# Reading an antibody interface on primosomal replication protein N

The target, primosomal replication protein N from Betaproteobacteria: MLTGKLLELAALRYTPAGIPALNFRIVHHSQQVEAGSPRLVECEMPALALGQTALLLAGAKPGDALRLTGFLAAKSLKSRTPVLHVNEIEFLEGIDHGI

The starting antibody Fv: VH: EVQLVESGGGLVQPGGSLRLSCAASGFTFIFADIHWVRQAPGKGLEWVAYIDTFLREIYYADSVKGRFTISADTSKNTAYLQMNSLRAEDTAVYYCAREEENDVPEPGYGFGAAYWGQGTLVTVSS VL: DIQMTQSPSSLSASVGDRVTITCRASQSIDDALAWYQQKPGKAPKLLIYSASYLGSGVPSRFSGSRSGTDFTLTISSLQPEDFATYYCQQDVSTIVTFGQGTKVEIK

Predicted complex (target, then binder):
């Protein structure tokens, strides 16, 4: 589970199998307690939405606050960069997504 | 539709420099991958370099590492290949190519470069 | 580096023949293999990706298969337009490599 703000959003596309797909980047900011000490956390995560989650996200805009649930996987065997594959999206702060 | 157009080829002396461009259209360049592939006259295909602007990854063939630099300017939808310290063996037609994006439900192995430019000729000769 | 060895280097065949081209990887590459067709003066064209999947708009007479590190491109019934050079290509590592090519000539 990752919360953050939508940073960059590609155009909606379709895979050869006809599945909606959308690549995006999310930025996470938080304050955490680690070993009893507070720390500020900032990171960016490349992400991929497939199917219904891609359609839902297609109406979103940069800056929208999101909660994402999914799994990490590499794009290919040669890549070491993890991508968040999104199973569930929740729009936060009362933002009305994609109508 | 995806289109790729190479430019910047020409005649250059050994030790010289040249910059190739790959102008792209029909996709969002911020989330794109571009390969450079070359073919010497009468020879086979040789991969040169790769950039993935989404994953922020860059790779080079050993034959060009340290001499060539791949880059992209997302505001211009253009990838570049800066070629320095050119040698006679760098003489080739240079293609840029982009893979079709595969989805997660299908096998995710191996790039398949579905889109190719027309190529631009680089000749390195005295 | 992973080497890709194609065989044969060239072949001649008649229209309607079944043509088989092989590509051997020097180590395991899973299904990370593509096949390309290139005609003189043209850019390469994708035929097969991920060892066995047909590229968009590619005729069904083309097929790809894998047995371990051996990969095969098959043209079930050779057509006049299939005169070309064929390349295999792997990208399981950070370095992409092509086979040396197979020239198909039609008698």
């Amino acid at each position: 589970m990752l919360t953050g703000k939508l940073l960059e959003l590609a155009a909606l596309r379709y895979t050869p199998a006809g599945i909606p797909a959308l690549n995006f980047r999310i930025v996470h900011h938080s304050q955490q307690v680690e070993a009893g000490s507070p720390r500020l956390v900032e990171c960016e995560m490349p992400a991929l939405a497939l199917g219904q989650t891609a359609l839902l996200l297609a109406g979103a805009k940069p800056g929208d606050a999101l909660r994402l649930t999914g799994f990490l996987a590499a794009k290919s065997l040669k890549s070491r960069t993890p991508v968040l594959h999104v199973n569930e999206i929740e729009f936060l702060e009362g933002i009305d997504h994609g109508i | 539709e995806v289109q790729l157009v190479e430019s910047g080829g020409g005649l250059v002396q050994p030790g010289g420099s040249l910059r190739l461009s790959c102008a792209a259209s029909g996709f969002t360049f911020i989330f794109a991958d571009i390969h450079w592939v070359r073919q010497a006259p009468g020879k086979g295909l040789e991969w040169v370099a790769y950039i993935d602007t989404f994953l922020r990854e860059i790779y080079y063939a050993d034959s060009v590492k340290g001499r060539f630099t791949i880059s992209a300017d997302t505001s211009k939808n253009t990838a570049y290949l800066q070629m320095n310290s050119l040698r006679a063996e760098d003489t080739a037609v240079y293609y840029c190519a982009r893979e079709e994006e595969n989805d997660v439900p299908e096998p995710g192995y191996g790039f398949g470069a579905a889109y190719w430019g027309q190529g631009t000729l680089v000749t390195v000769s005295s | 580096d992973i080497q890709m060895t194609q065989s044969p280097s060239s072949l001649s065949a008649s229209v309607g023949d079944r043509v088989t081209i092989t590509c051997r990887a020097s180590q395991s590459i899973d299904d990370a293999l593509a096949w390309y067709q290139q005609k003189p003066g043209k850019a390469p064209k994708l035929l097969i990706y991920s060892a066995s999947y047909l590229g968009s708009g590619v005729p069904s007479r083309f097929s790809g298969s894998r047995s371990g590190t051996d990969f095969t491109l098959t043209i079930s019934s050779l057509q006049p337009e299939d005169f070309a050079t064929y390349y295999c290509q792997q990208d399981v590592s950070t370095i992409v490599t092509f086979g040396q090519g197979t020239k198909v000539e039609i008698k």

The site spans target strands bearing Glu8, Arg13, Asn23 to Arg25 and Glu44 to Leu48, plus a loop from Lys75 to Thr81. HC and LC mark the antibody's heavy and light chains, each numbered sequentially; unmarked residues are the target's. Each mutant is compared with the parent, the best design so far. All structures and outcomes here are computed, and none has been tested experimentally.

## 1. HC Asp33 and Thr53

What happens to binding with HC aspartate 33 to tryptophan and HC threonine 53 to glutamine?

Prediction: a reduction. The original residues only graze Lys75 and Arg25, respectively, and the mutant has no reliable pose. Added bulk or a lost negative charge may be responsible.

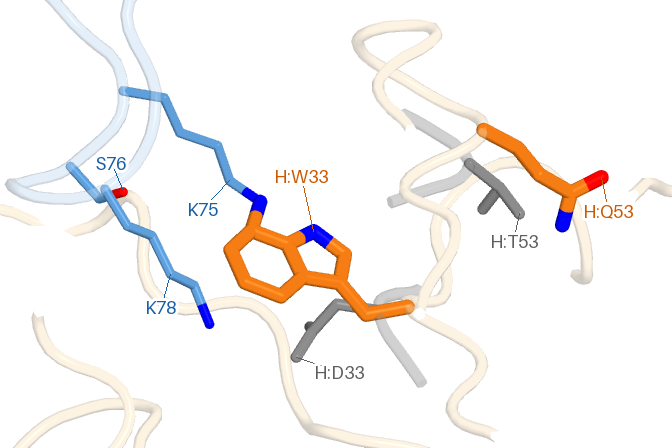
HC aspartate 33 to tryptophan and HC threonine 53 to glutamine near Lys75 and Lys78, with old side chains gray, new ones orange and target residues blue. In every panel, a dashed line is a polar contact in that particular model; the description keeps to bonds found in a majority of the models.

## 2. HC Phe31 and Arg56

Do HC phenylalanine 31 to valine and HC arginine 56 to serine leave the target more firmly bound?

Prediction: no, far less firmly. In the parent, HC Phe31 in CDR-H1 covers Glu8, Leu9, Ala10, Asn23 and Phe24, while HC Arg56 in CDR-H2 forms a salt bridge with Glu44, despite lying against positive Arg25. The mutant cannot be placed confidently; shorter side chains probably sacrifice packing and charge pairing.

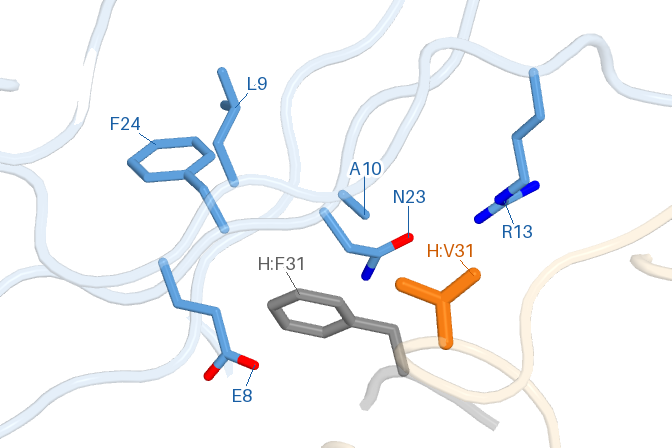
HC phenylalanine 31 to valine beside Glu8, Ala10 and Phe24.

## 3. HC Tyr50 and Phe54

Do HC tyrosine 50 to phenylalanine and HC phenylalanine 54 to methionine weaken or strengthen association?

Prediction: neither. HC position 50 still rests on Lys78 without its hydroxyl. HC Met54 keeps the Pro46 contact and the backbone hydrogen bond to Arg25, trading Asn23 for Val83. A flexible, nonpolar chain apparently substitutes for the ring.

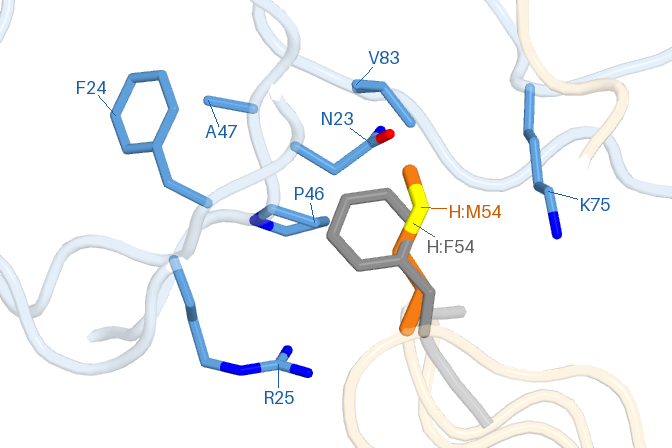
HC phenylalanine 54 to methionine beside Arg25, Pro46 and Val83.

## 4. LC Ser93

Suppose we change LC serine 93 to glycine. Is this a poorer binder?

Prediction: no, about as good. This CDR-L3 serine just brushes Lys78, and glycine brushes Leu77 and Lys78, so the hydroxyl seems dispensable.

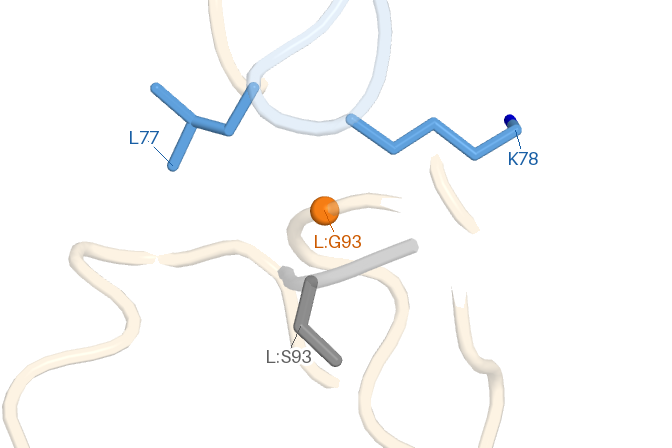
LC serine 93 to glycine near Leu77 and Lys78.

## 5. HC Phe31 and Arg56

What is the outcome of HC phenylalanine 31 to histidine with HC arginine 56 to asparagine?

Prediction: reduced binding. No dependable pose emerges. Histidine offers a smaller, more polar ring to the patch around Phe24, and neutral asparagine cannot form the Glu44 salt bridge. Either could explain the loss.

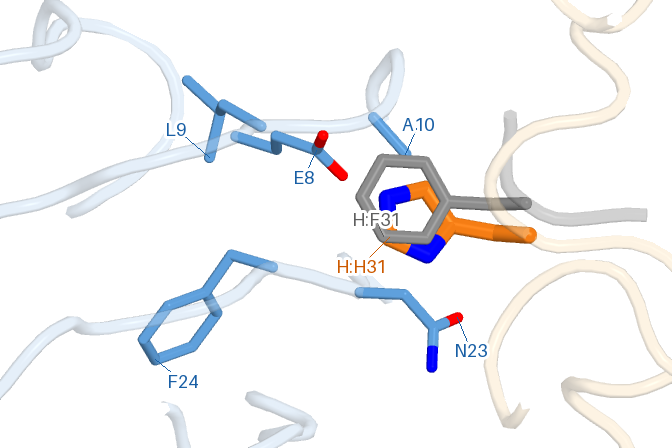
HC phenylalanine 31 to histidine beside Glu8, Ala10 and Phe24.

## 6. HC Phe54 and Glu57

Is the target held more firmly after HC phenylalanine 54 to asparagine and HC glutamate 57 to aspartate?

Prediction: no, less firmly. The parent's ring sits against Asn23 and Pro46, and its glutamate hydrogen-bonds to Ser79 and Thr81. The mutant's pose is uncertain, but both replacements may fall short of those partners.

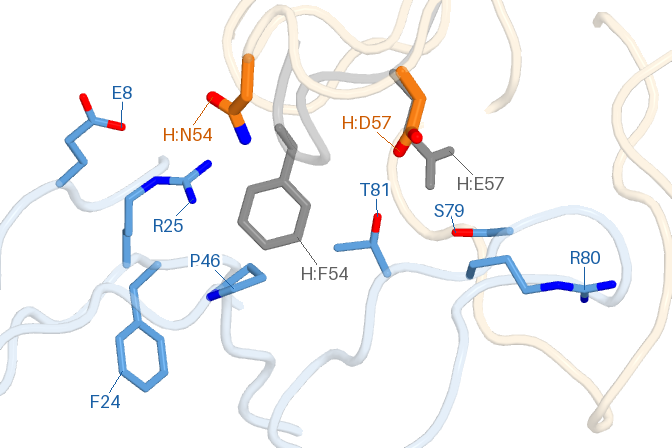
HC phenylalanine 54 to asparagine and HC glutamate 57 to aspartate, laid onto the parent's pose near Pro46, Ser79 and Thr81.

## 7. HC Phe54

Does HC phenylalanine 54 to asparagine alone weaken or strengthen association?

Prediction: it weakens it. Again there is no trustworthy pose. This mutation suffices for a loss, probably because a small polar amide covers Pro46 poorly. The effect of HC Asp57 remains unresolved.

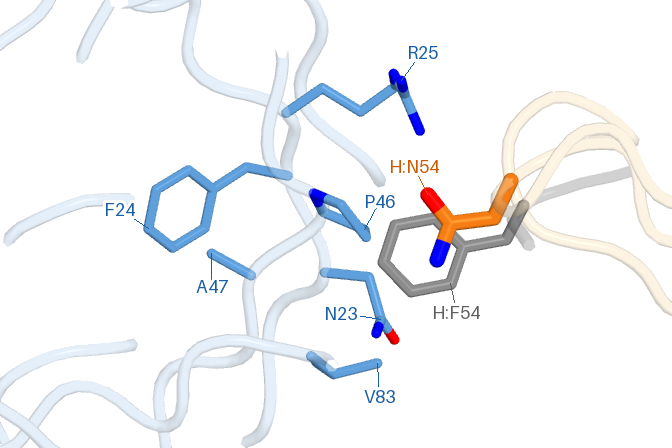
HC phenylalanine 54 to asparagine near Asn23 and Pro46.

## 8. HC Glu106

Would HC glutamate 106 to tyrosine make a poorer binder?

Prediction: no, much the same. This CDR-H3 glutamate skims Ala17, and tyrosine finds no lasting partner. Elsewhere, HC Asp103 gains a hydrogen bond to the Ala17 backbone while HC Phe31 loses Glu8.

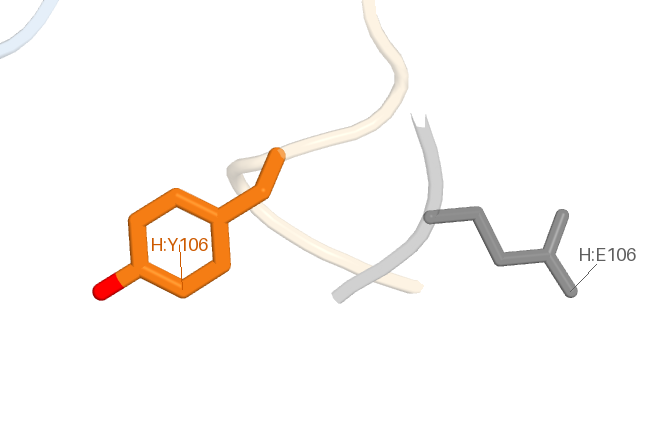
HC glutamate 106 to tyrosine, with the parent laid onto the new pose and no target residue close enough to draw.

## 9. HC Phe54

How does binding respond to HC phenylalanine 54 to isoleucine?

Prediction: a large reduction. The mutant has no convincing pose. Since methionine was tolerated, nonpolar character alone seems insufficient: isoleucine, shorter and branched near the backbone, may fit badly against Pro46.

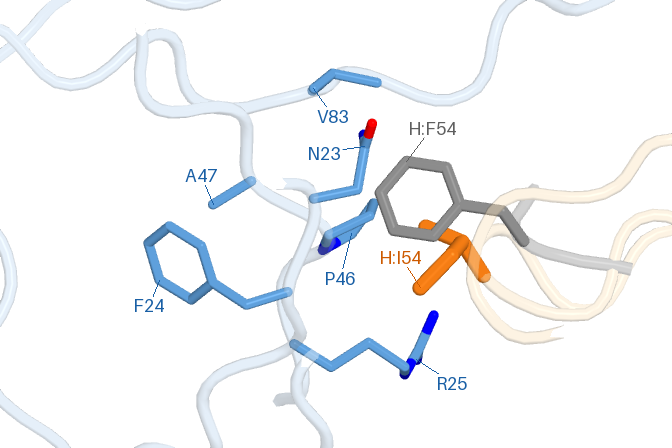
HC phenylalanine 54 to isoleucine near Asn23, Pro46 and Val83.

## 10. HC Phe54

Does HC phenylalanine 54 to tryptophan leave the target more firmly bound?

Prediction: yes, far more firmly. Tryptophan keeps Asn23, Pro46 and the backbone bond to Arg25, extends over Ala47, Leu48 and Val83, and adds hydrogen bonds to the backbones of Phe24 and Ala47. The indole probably succeeds by combining a broad nonpolar face with an NH donor. HC Phe31 also gains Arg25. This mutant becomes the parent.

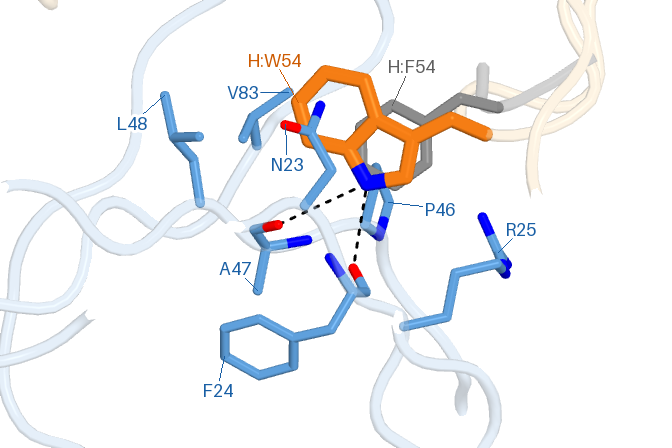
HC phenylalanine 54 to tryptophan among Phe24, Pro46, Ala47, Leu48 and Val83.

## 11. HC Gly110

Does HC glycine 110 to glutamate weaken or strengthen association?

Prediction: neither. Glycine has no stable contact, and glutamate merely grazes Ser76, finding no charged partner. Within CDR-H3, HC Pro105 gains His85 as HC Tyr109 loses Leu77.

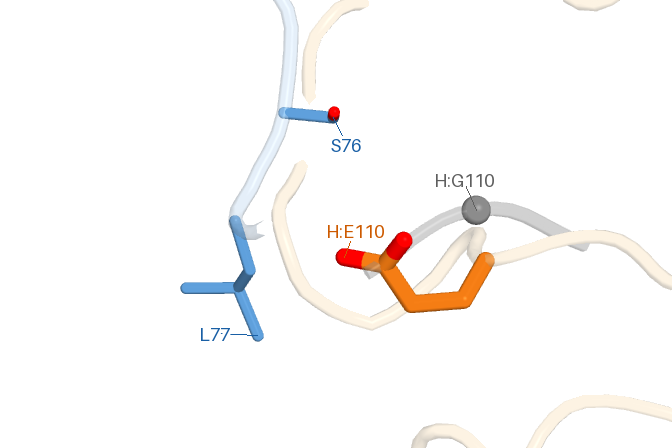
HC glycine 110 to glutamate near Ser76 and Leu77.

## 12. HC Glu100

Suppose we change HC glutamate 100 to isoleucine. Does binding suffer?

Prediction: no, it stays about level. Neither residue steadily touches the target. Gains elsewhere, including a salt bridge from HC Asp33 to Lys75, may offset CDR-H3 packing lost at Arg13, Leu50 and Leu77.

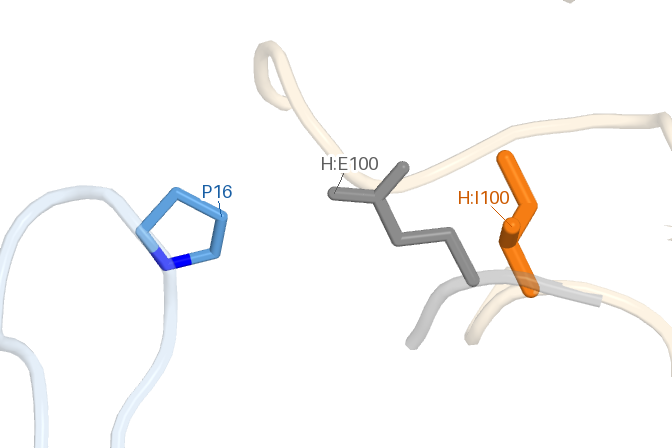
HC glutamate 100 to isoleucine near Pro16.

## 13. HC Thr28

What does HC threonine 28 to arginine do to binding?

Prediction: no meaningful shift. Threonine lightly meets Ala11 at the edge of the site, and arginine makes no persistent contact, so its charge apparently goes unused.

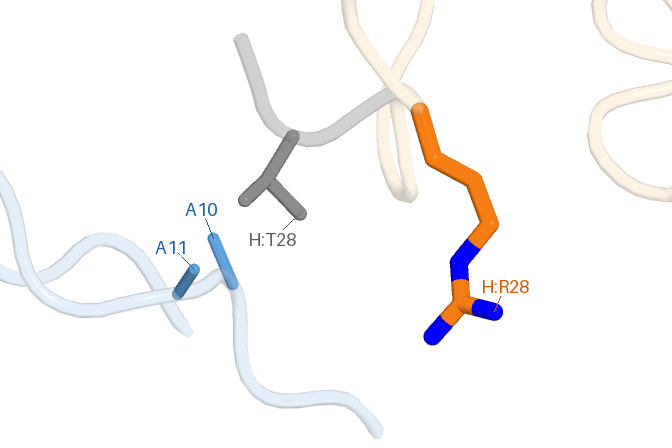
HC threonine 28 to arginine near Ala10 and Ala11.

## 14. HC Asp103

Is the target bound more firmly with HC aspartate 103 to serine?

Prediction: no, just as firmly. A glancing contact with Thr15 gives way to one with Arg13, suggesting that this parent needs little from the carboxylate.

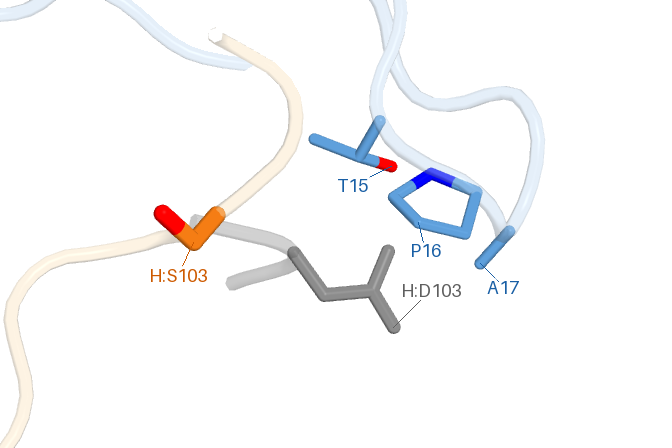
HC aspartate 103 to serine near Thr15, Pro16 and Ala17.

## 15. HC Gly108 and LC Ser93

Do HC glycine 108 to aspartate and LC serine 93 to aspartate weaken or strengthen association?

Prediction: neither. HC Asp108 brushes Ser76, where glycine had no steady partner, and LC Asp93 only skims Lys78, as serine did. Neither acid forms a salt bridge with this lysine-bearing loop.

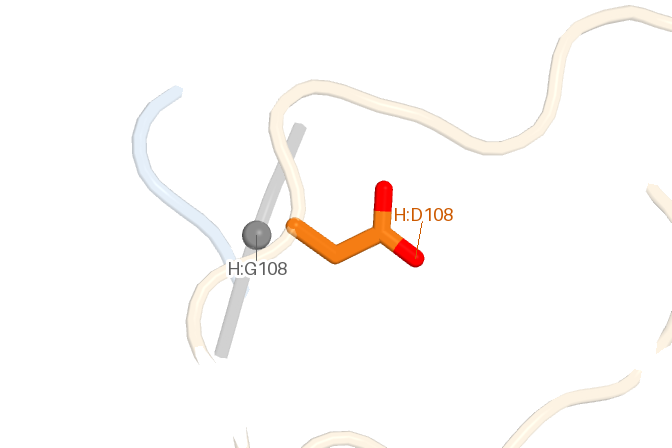
HC glycine 108 to aspartate, with no target residue close enough to draw.

## 16. HC Gly108

Would HC glycine 108 to proline give a poorer binder?

Prediction: no, a comparable one. Neither residue holds the target, and HC Pro105 loses Leu50. The loop seems to tolerate a more constrained backbone here.

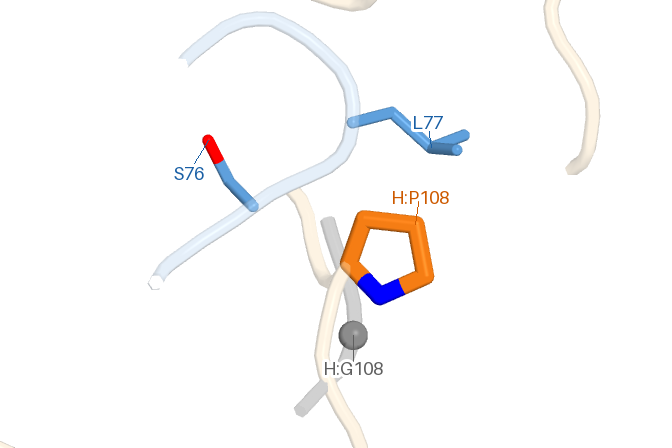
HC glycine 108 to proline near Ser76 and Leu77.

## 17. HC Glu100

What is the outcome of HC glutamate 100 to leucine?

Prediction: no real change in binding. Like glutamate and isoleucine, leucine has no lasting target contact. HC Asp33 and HC Asn102 engage Lys75 while packing on Leu50 and Leu77 disappears, apparently an even exchange.

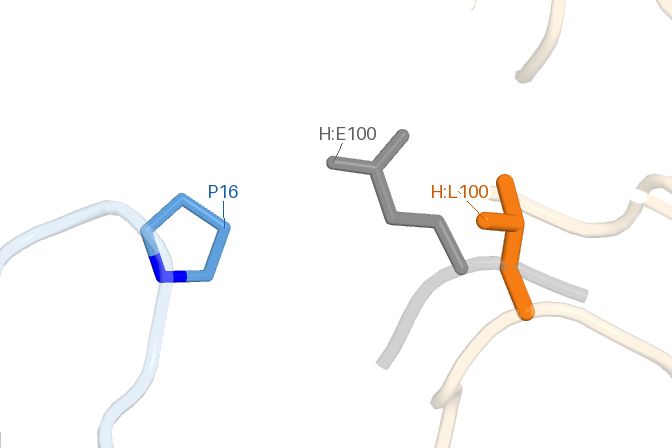
HC glutamate 100 to leucine near Pro16.

## 18. HC Val104 and LC Val92

Do HC valine 104 to proline and LC valine 92 to tyrosine leave the target more firmly bound?

Prediction: yes, more firmly. The contacts do not explain why. Proline gives up valine's faint touch on Leu50, and tyrosine grazes Lys78 just as valine did. HC Pro105 loses Leu50, and LC Asp91 loses its Lys78 salt bridge. Proline might stiffen CDR-H3 helpfully, but neither mutation is tested alone. Both are kept.

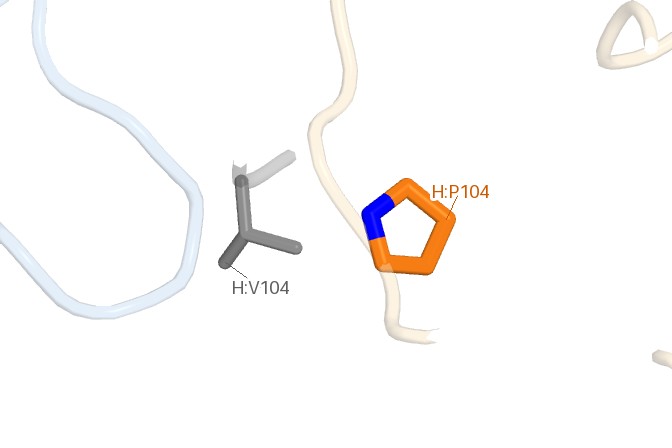
HC valine 104 to proline, with the parent laid onto the new pose and no target residue close enough to draw.

## What does this target want?

The best design carries HC Trp54, HC Pro104 and LC Tyr92: VH: EVQLVESGGGLVQPGGSLRLSCAASGFTFIFADIHWVRQAPGKGLEWVAYIDTWLREIYYADSVKGRFTISADTSKNTAYLQMNSLRAEDTAVYYCAREEENDPPEPGYGFGAAYWGQGTLVTVSS VL: DIQMTQSPSSLSASVGDRVTITCRASQSIDDALAWYQQKPGKAPKLLIYSASYLGSGVPSRFSGSRSGTDFTLTISSLQPEDFATYYCQQDYSTIVTFGQGTKVEIK

It is predicted to bind far better than the start, with moderate confidence in the modelled interface.

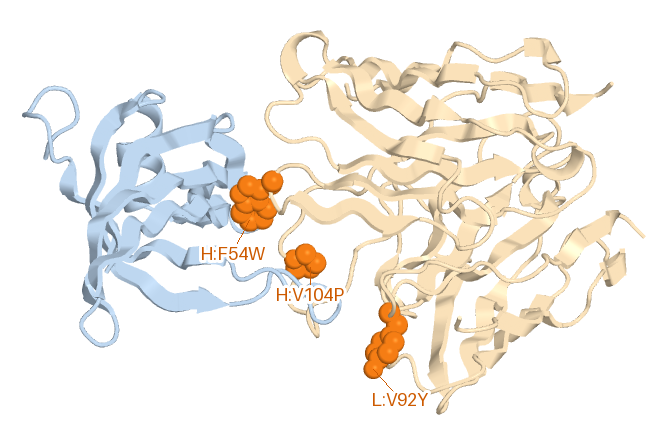
The final complex, target pale blue and antibody pale orange, with side chains that differ from the start as orange spheres.

Above all, the predictions favor tryptophan at HC 54, covering Pro46 to Leu48 and Val83 while hydrogen-bonding to target backbone. They also favor keeping its neighbors: aromatic HC Phe31 over Ala10 and Phe24, nonpolar HC Leu55 on Pro46, positive HC Arg56 paired with Glu8 and Glu44, and HC Glu57 reaching Ser79 and Thr81. In CDR-H3, acidic HC Glu101 and HC Asp103 meet Arg13, and HC Tyr109 rests on Leu77, though the last two appear less essential. HC Pro104 and LC Tyr92 are favored as a pair.

The predictions argue against small polar or beta-branched residues at HC 54, shrinking HC 31 and 56 together, and enlarging HC 33 and 53 together. Adding charge or bulk at the fringe, where it finds no partner, is expected to gain little.